Designing an antibody Fv against a helix-turn-helix protein from Rhodobacterales

The target helix-turn-helix protein: MSDTAIPRLQFSIAEAAVALDLPQSTLESECRHGRGPTFFTVGRRKYTTVELIREWQAKKIAEAQSESAA

The starting Fv, VH and VL: VH: QVQLQESGPGLVKPSETLSLTCTVSGGSVSSYGWSWIRQPPGKGLEWIGYITRSRLTGYNPSLKSRVTISVDTAKNQFSLNLNSVTAADTAVYYCARERIIRLRRFHSTVIMDVWGQGTPVTVSS VL: DIVMTQSPLSLPVTPGEPASMSCRSSQSLVDGKGNSYLDWYLQKPGQSPQLLIYLASRRASGVSDRFSGSGSGTNFTLKISRVEAEDVGVYYCMQIFTPHDTFGPGTKVDIK

Here is the predicted structure of the unmutated complex.
């Protein structure tokens, strides 16, 4: 009998902050300023996804690369 | 042009909950972030907190155990609830629009560029 | 916590002359890209605050070019090139660098 974990598909802000190794208030502040990953609402709850986080990281990487090349 | 109007009771008893609403006209409450700021009589401005387009919130640490900011899209409003008020919560309360300003291709910040007229609240028995 | 200070706290001015006031933060407000997250607001008597300057030096829409902001890091200045009677009020600086916004105590500008 194999023990197969169901992959996590979406994250609350607190879960995303832990996964990103960021203080939650820092992640919240980045989102406020339009510099964070996209969150969406389901009922009263807010989530992001691995895909939305990766899209955001790609923007961060591109930003860092353009400033290094200057 | 976005315009903001605060509303709510002018008098609240100690230990009760202060509930204020900001009505948005000339735009959608879903299009921006929003913040609340207060000013005690004869004193300076104190930031209370914000709510983003995606409904994430951030609050002043001195208030955060007592404060909730929320959005009602059906009424095109956002609200402030402040629990367990005391005389120290007597102030003029302002709502404000948070607009994102793009600085570079992948960098941005927020400004509070539109403010309501303010609504005075007195906490008294 | 960031402490914001402003000087002078009271600034009497003469119409037609320049005026200058300062704001200081206990920590640097500069990010790794050189942006300083310091905004200036004017609250005229009996009115709500209005944004004048953001990112230390950028004028908000509709703000007269008589207003200019300068400074970086921890020390910031707001200048009025030629004071007008309508400039009376309290000028607040505010940092938006940390997750928790902080206003300075204000500089009250009055006609002498």
């Amino acid at each position: 009998m194999s023990d197969t974990a169901i992959p996590r598909l979406q994250f609350s802000i607190a879960e995303a902050a832990v996964a990103l190794d960021l203080p939650q208030s820092t992640l919240e502040s980045e989102c406020r300023h339009g510099r964070g990953p996209t969150f969406f609402t389901v009922g009263r709850r807010k989530y992001t996804t691995v895909e939305l986080i990766r899209e955001w990281q790609a923007k961060k990487i591109a930003e860092a690369q353009s400033e290094s090349a200057a | 042009q976005v315009q903001l109007q605060e509303s709510g009771p002018g008098l609240v008893k100690p230990s009760e909950t202060l509930s204020l609403t900001c009505t948005v006209s000339g735009g959608s409450v879903s299009s921006y972030g929003w913040s609340w700021i207060r000013q005690p009589p004869g004193k300076g401005l104190e930031w209370i907190g914000y709510i983003t387009r995606s409904r994430l919130t951030g609050y002043n640490p001195s208030l955060k155990s007592r404060v909730t900011i929320s959005v009602d899209t059906a009424k095109n409003q956002f609200s402030l609830n402040l629990n367990s008020v005391t005389a120290a919560d007597t102030a003029v309360y302002y709502c404000a629009r948070e607009r994102i300003i793009r600085l570079r291709r992948f960098h941005s910040t927020v400004i509070m560029d539109v403010w309501g007229q303010g609504t005075p609240v007195t906490v008294s028995s | 916590d960031i402490v914001m200070t402003q000087s002078p706290l009271s600034l009497p001015v003469t119409p037609g002359e320049p005026a200058s006031m300062s704001c200081r933060s206990s920590q640097s407000l500069v990010d790794g890209k050189g942006n300083s997250y310091l905004d200036w607001y004017l609250q005229k008597p009996g009115q709500s605050p209005q944004l004048l300057i953001y990112l230390a030096s950028r004028r908000a829409s509709g703000v007269s070019d008589r207003f200019s902001g300068s400074g970086s890091g921890t020390n910031f200045t707001l200048k009025i090139s030629r004071v007008e009677a309508e400039d009376v009020g309290v000028y607040y600086c505010m940092q938006i660098f940390t997750p928790h916004d902080t206003f300075g105590p204000g500089t009250k500008v009055d006609i002498k």

The site centres on target R32 and H33, at the end of a helix, and the following loop from G34 to F39. Around them lie I13, S25 to C31, the strand residues T41 and K46, and a helical stretch from K59 to E67. Numbering is sequential along each chain, with no antibody scheme.

Every structure and change in binding here is a prediction rather than a measurement. Each trial is compared with the working design, the best so far, which is initially the starting Fv.

Trial 1. Problem: Is predicted binding lower or higher after two VL substitutions, Y to N at position 37 (CDR-L1) and D to N at position 101 (CDR-L3)? Solution: Much lower. VL Y37 only grazes target R35, while VL D101 forms a salt bridge with target R32, which neutral asparagine cannot do. Lost charge is a plausible cause, but the variant cannot be placed reliably on the target, and neither substitution is tested alone.

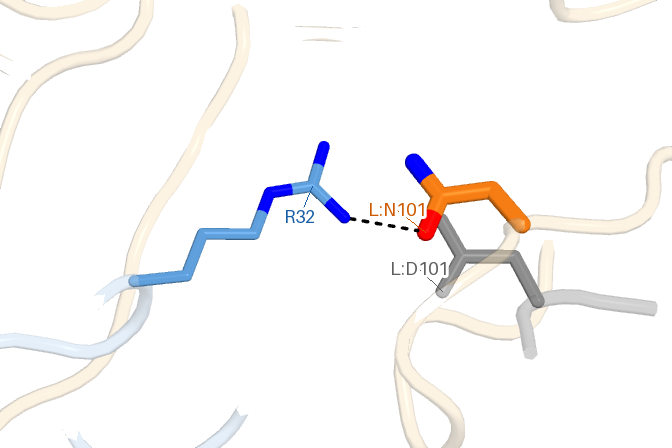
VL D to N at position 101 beside target R32, with the old side chain gray, the new one orange and target residues blue. These views use one predicted model apiece and draw its polar contacts as dashes; only those that persist from model to model count as bonds in the text.

Trial 2. Problem: Does VH R to G at position 55 (CDR-H2) at least match the working design? Solution: No, its predicted binding falls short. The backbone of VH R55 hydrogen-bonds to target K46, whereas glycine scarcely reaches it. Glycine has the same backbone groups, so its flexibility may let this bond slip.

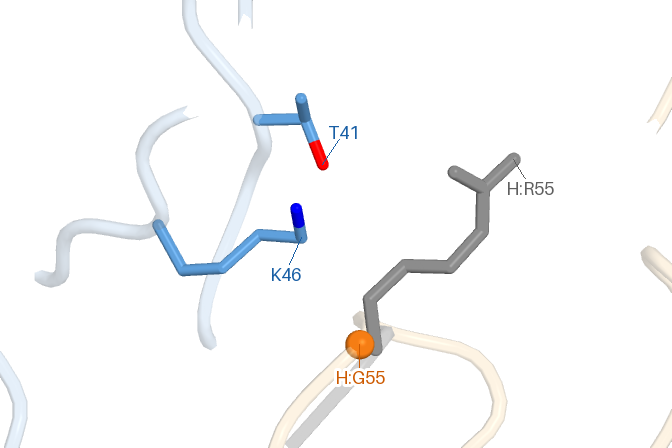
VH R to G at position 55, with target T41 and K46.

Trial 3. Problem: How does VH S to D at position 54 (CDR-H2) change predicted affinity? Solution: It probably raises it. Serine simply rests against target F39. Aspartate keeps that contact and adds a hydrogen bond to the F39 backbone, a natural partner for a short carboxylate. This apparently outweighs losing the bond from VH R55 to target K46. The variant becomes the working design.

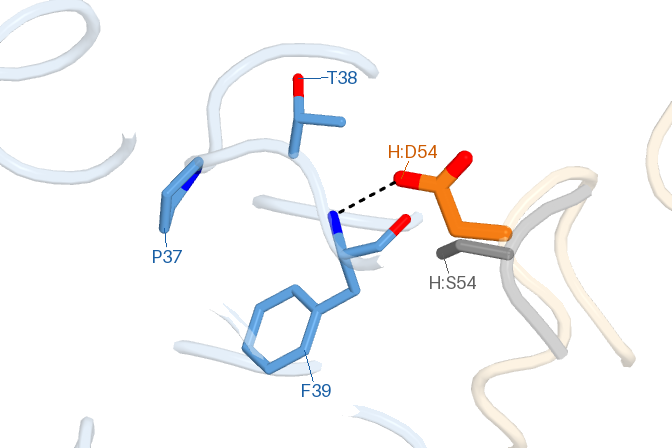
VH S to D at position 54, with target P37, T38 and F39.

Trial 4. Problem: How does VH L to T at position 56 (CDR-H2) look for binding? Solution: Very poor, with a steep predicted decline. Leucine nestles among target I13, C31, F39 and K46. Shorter, more polar threonine meets target E28 instead, and VH D54 loses its hold on target F39. Leucine seems to anchor the loop in a largely hydrophobic patch.

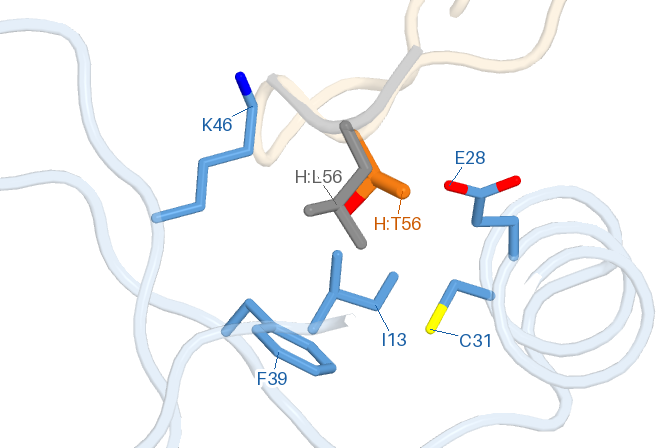
VH L to T at position 56, with target I13, E28, C31, F39 and K46.

Trial 5. Problem: What happens to binding with VH Y to Q at position 50 (CDR-H2)? Solution: The prediction is roughly unchanged. Both side chains lie against target R32, suggesting that an aromatic ring is unnecessary. The working design keeps tyrosine.

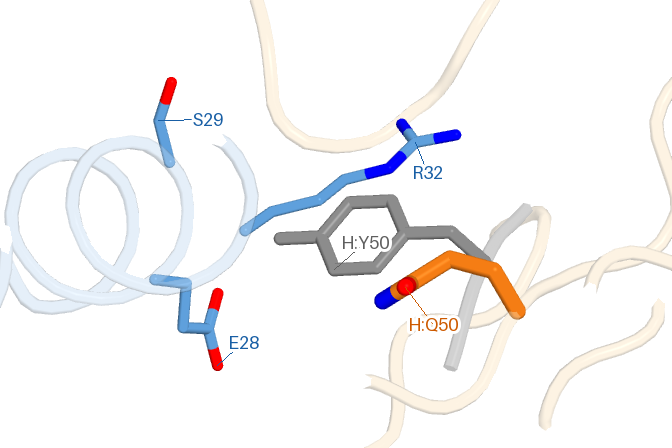
VH Y to Q at position 50, with target E28, S29 and R32.

Trial 6. Problem: Does combining VH Y to Q at position 50 with VL K to N at position 33 (CDR-L1) lose affinity? Solution: Yes, predicted affinity drops. VH Q50 still lies against target R32. VL K33 forms salt bridges with target E63 and E67, but short, uncharged asparagine makes no lasting contact. Since the glutamine alone changes little, the missing lysine is the likely cause.

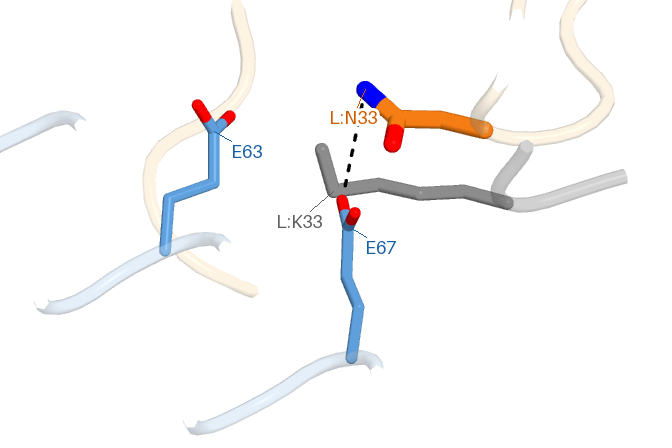
VL K to N at position 33, with target E63 and E67.

Trial 7. Problem: Is predicted binding lower or higher after VH Y to K at position 50 and VH R to K at position 105 (CDR-H3)? Solution: Far lower. In the working design, VH Y50 leans on target R32 and VH R105 hydrogen-bonds to target S66. The variant has no dependable bound structure. A lysine beside R32 could be repelled, although the substitutions cannot be judged separately.

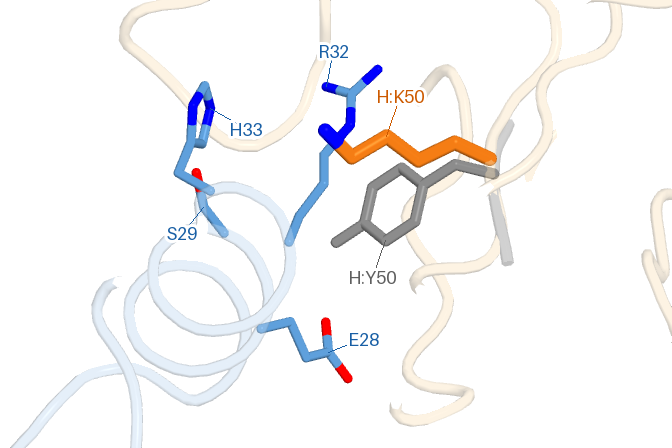
VH Y to K at position 50, laid onto the earlier design's pose, with target E28, S29, R32 and H33.

Trial 8. Problem: Does VH T to P at position 109, with VH V to P at position 110 (both CDR-H3), keep up with the working design? Solution: No, predicted binding falls far short. VH T109 and the backbone of VH V110 hydrogen-bond to target H33. The prolines still touch H33, and P110 touches R32, but those bonds disappear. VH S108 also loses its bond to H33, and VH F106 leaves target A62 and E63. Proline is rigid and lacks a backbone NH, so the pair may distort the loop.

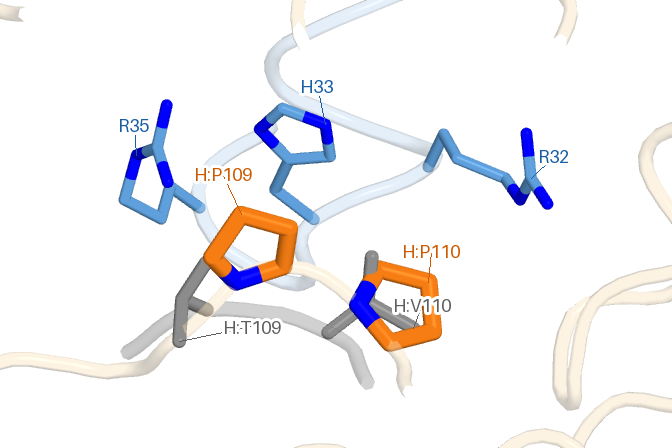
VH T to P at position 109 and V to P at position 110, with target R32, H33 and R35.

Trial 9. Problem: How do VH D to E at position 54 and VH V to S at position 110 change predicted affinity? Solution: They probably lower it. The longer glutamate touches target F39 but misses its backbone. Serine keeps the backbone bond to target H33 and adds a side-chain bond, yet gives up valine's packing against R32. VH T109 loses its bond to H33, and VL I96 its contact with R32. Either substitution could be responsible.

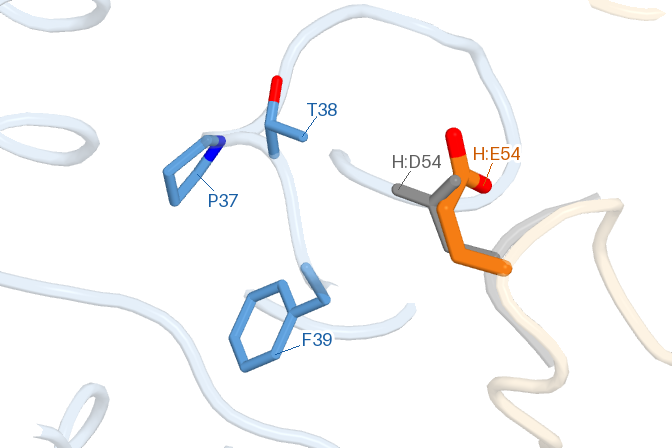
VH D to E at position 54, with target P37, T38 and F39.

Trial 10. Problem: How does VH S to P at position 108 (CDR-H3), with VL I to N at position 96 (CDR-L3), look for binding? Solution: Poor, as predicted binding deteriorates. Serine hydrogen-bonds to the backbone of target H33 and G34, while proline retains only the backbone bond to R35, against which it now packs. Asparagine still touches H33 but loses isoleucine's backbone bond to it and its contact with R32. Packing against target A62 and E63 also recedes. Both substitutions may contribute.

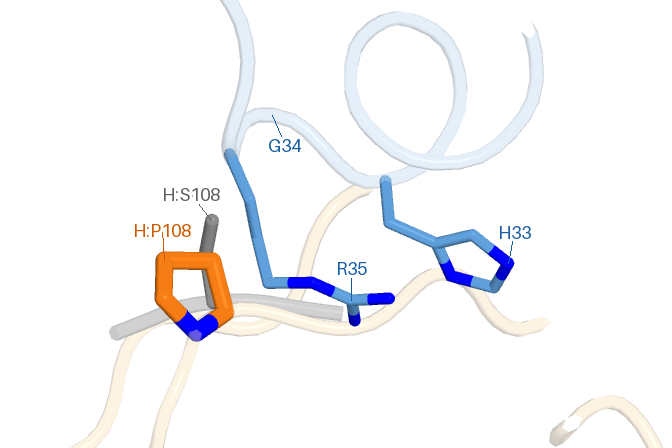
VH S to P at position 108, with target H33, G34 and R35.

Trial 11. Problem: What happens to binding with VL Y to W at position 37? Solution: It is predicted to weaken. Either ring only brushes target R35. However, VH I100 comes away from target H33 and VL I96 from R32, although VH F106 gains contact with K59. The larger ring may displace its neighbours.

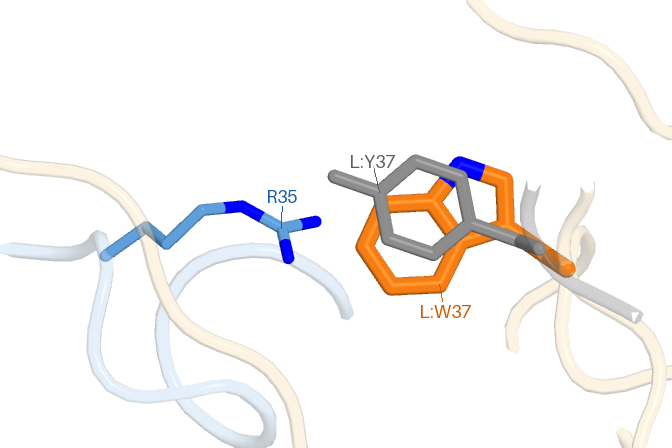
VL Y to W at position 37, with target R35.

Trial 12. Problem: Does VH D to S at position 54, with VH V to P at position 110, lose affinity? Solution: Yes, the predicted loss is large. No trustworthy pose emerges. The substitutions remove the aspartate that bonds to target F39 and the valine that bonds to H33. The starting Fv docks with serine at 54, so the proline probably adds harm of its own.

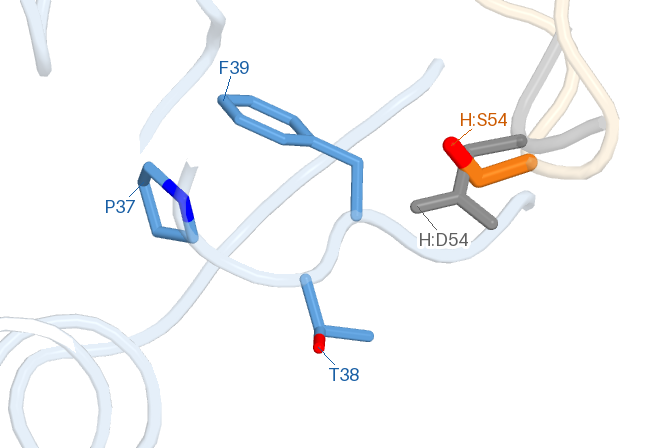
VH D to S at position 54, with target P37, T38 and F39.

Trial 13. Problem: Is predicted binding lower or higher after VH S to V at position 108? Solution: Much lower. The variant's placement is uncertain, so new contacts cannot be read. Valine lacks the hydroxyl that bonds to the backbone of target H33 and G34, and its branching may crowd that turn.

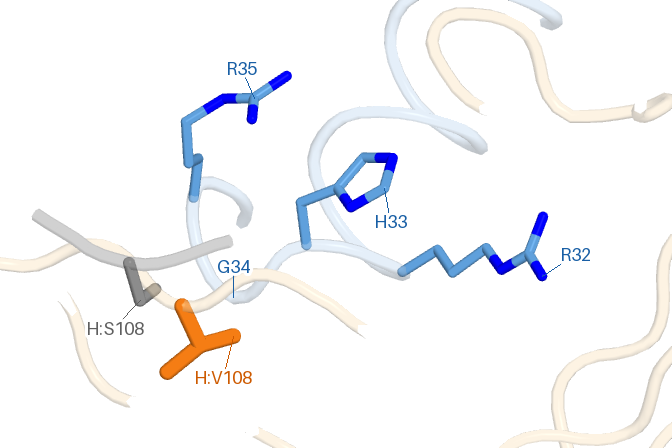
VH S to V at position 108, with target R32, H33, G34 and R35.

Trial 14. Problem: Is VH F to G at position 106 (CDR-H3) at least as good as the working design? Solution: Yes, its predicted binding is about equal. Phenylalanine covers target A62 and E63, while glycine hardly meets E63, and VL K33 loses packing against E63 and E67. A new bond from VH R102 to the target G34 backbone may compensate. The working design keeps phenylalanine.

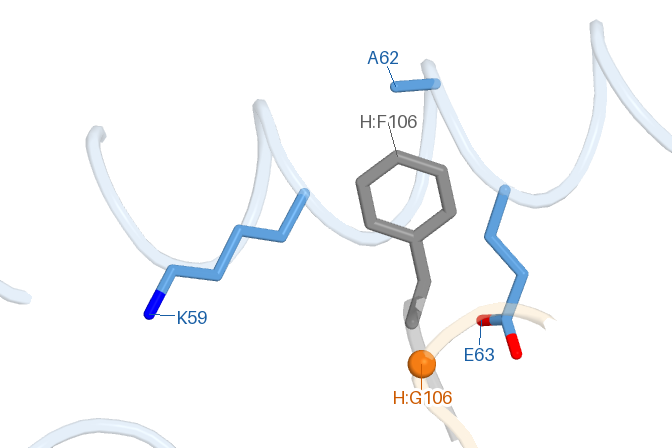
VH F to G at position 106, with target K59, A62 and E63.

Trial 15. Problem: How does VH D to N at position 54 change predicted affinity? Solution: It probably lowers it. Asparagine loses the bond to the target F39 backbone and only skims F39, T41 and K46. VH R55 regains its bond to K46 and VH F106 reaches K59, without making up the difference. The two side chains are similar in size, so the carboxylate itself seems to matter.

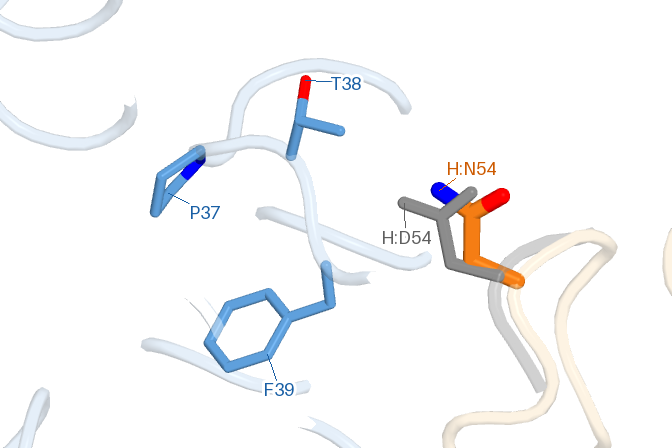
VH D to N at position 54, with target P37, T38 and F39.

Trial 16. Problem: How does VH R to G at position 55, with VH T to V at position 109, look for binding? Solution: Promising, as predicted binding improves. Glycine gives up arginine's packing against target K46. Valine trades threonine's hydrogen bond to H33 for slight contact with H33 and R35, and VL K33 loses packing against E67. These contacts do not explain the gain. Glycine may cost less than in trial 2 because the backbone bond to K46 is already gone, but neither substitution can take sole credit. Both enter the working design.

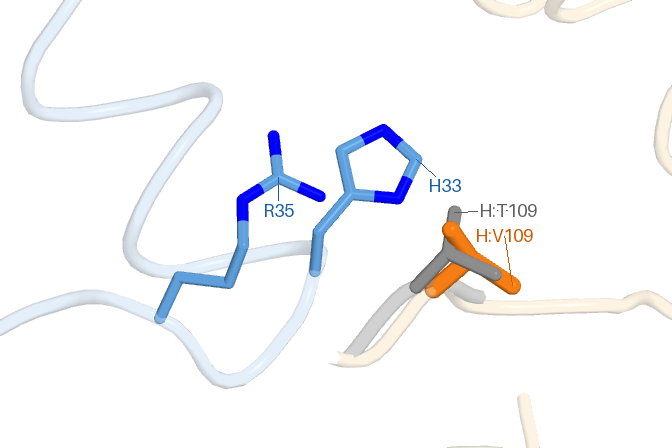
VH T to V at position 109, with target H33 and R35.

The best design overall carries three VH substitutions: S to D at position 54, R to G at position 55 and T to V at position 109. Its interface is modelled with confidence, and its predicted binding is far better than that of the starting Fv.

The final sequence: VH: QVQLQESGPGLVKPSETLSLTCTVSGGSVSSYGWSWIRQPPGKGLEWIGYITRDGLTGYNPSLKSRVTISVDTAKNQFSLNLNSVTAADTAVYYCARERIIRLRRFHSVVIMDVWGQGTPVTVSS VL: DIVMTQSPLSLPVTPGEPASMSCRSSQSLVDGKGNSYLDWYLQKPGQSPQLLIYLASRRASGVSDRFSGSGSGTNFTLKISRVEAEDVGVYYCMQIFTPHDTFGPGTKVDIK

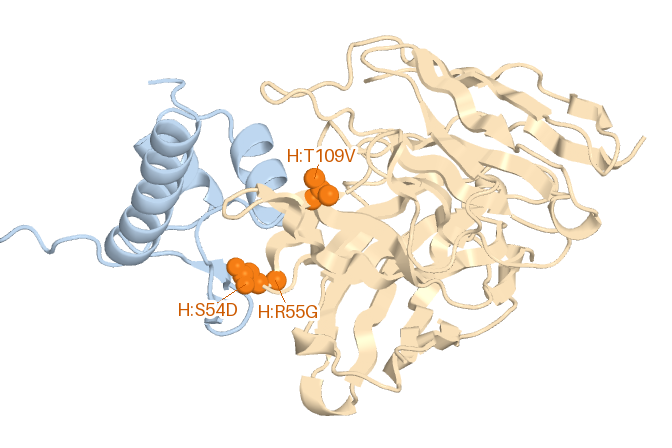
The whole final complex, with the target pale blue, the Fv pale orange and the side chains that differ from the start as orange spheres.

For this target, the predictions favor a close grip on R32 and H33. The acidic VH E98 and VL D101 pair with R32, while hydrophobic VH I100, VH V110 and VL I96 pack around H33, the last two also bonding to it through their backbones. A small hydroxyl at VH 108 suits the target backbone at H33 and G34. Around target F39, the predictions favor aspartate at VH 54 and leucine at VH 56. At VL 33, lysine supplies a positive charge for target E63.

There is more latitude at VH 50, which tolerates glutamine, and VH 106, which tolerates glycine. Glycine at VH 55 is favored only in combination with D54 and V109. The predictions argue against threonine at VH 56, asparagine at VH 54, valine at VH 108 and tryptophan at VL 37. On evidence from paired substitutions, they also discourage prolines at VH 108 to 110, and either adding positive charge or removing negative charge beside target R32.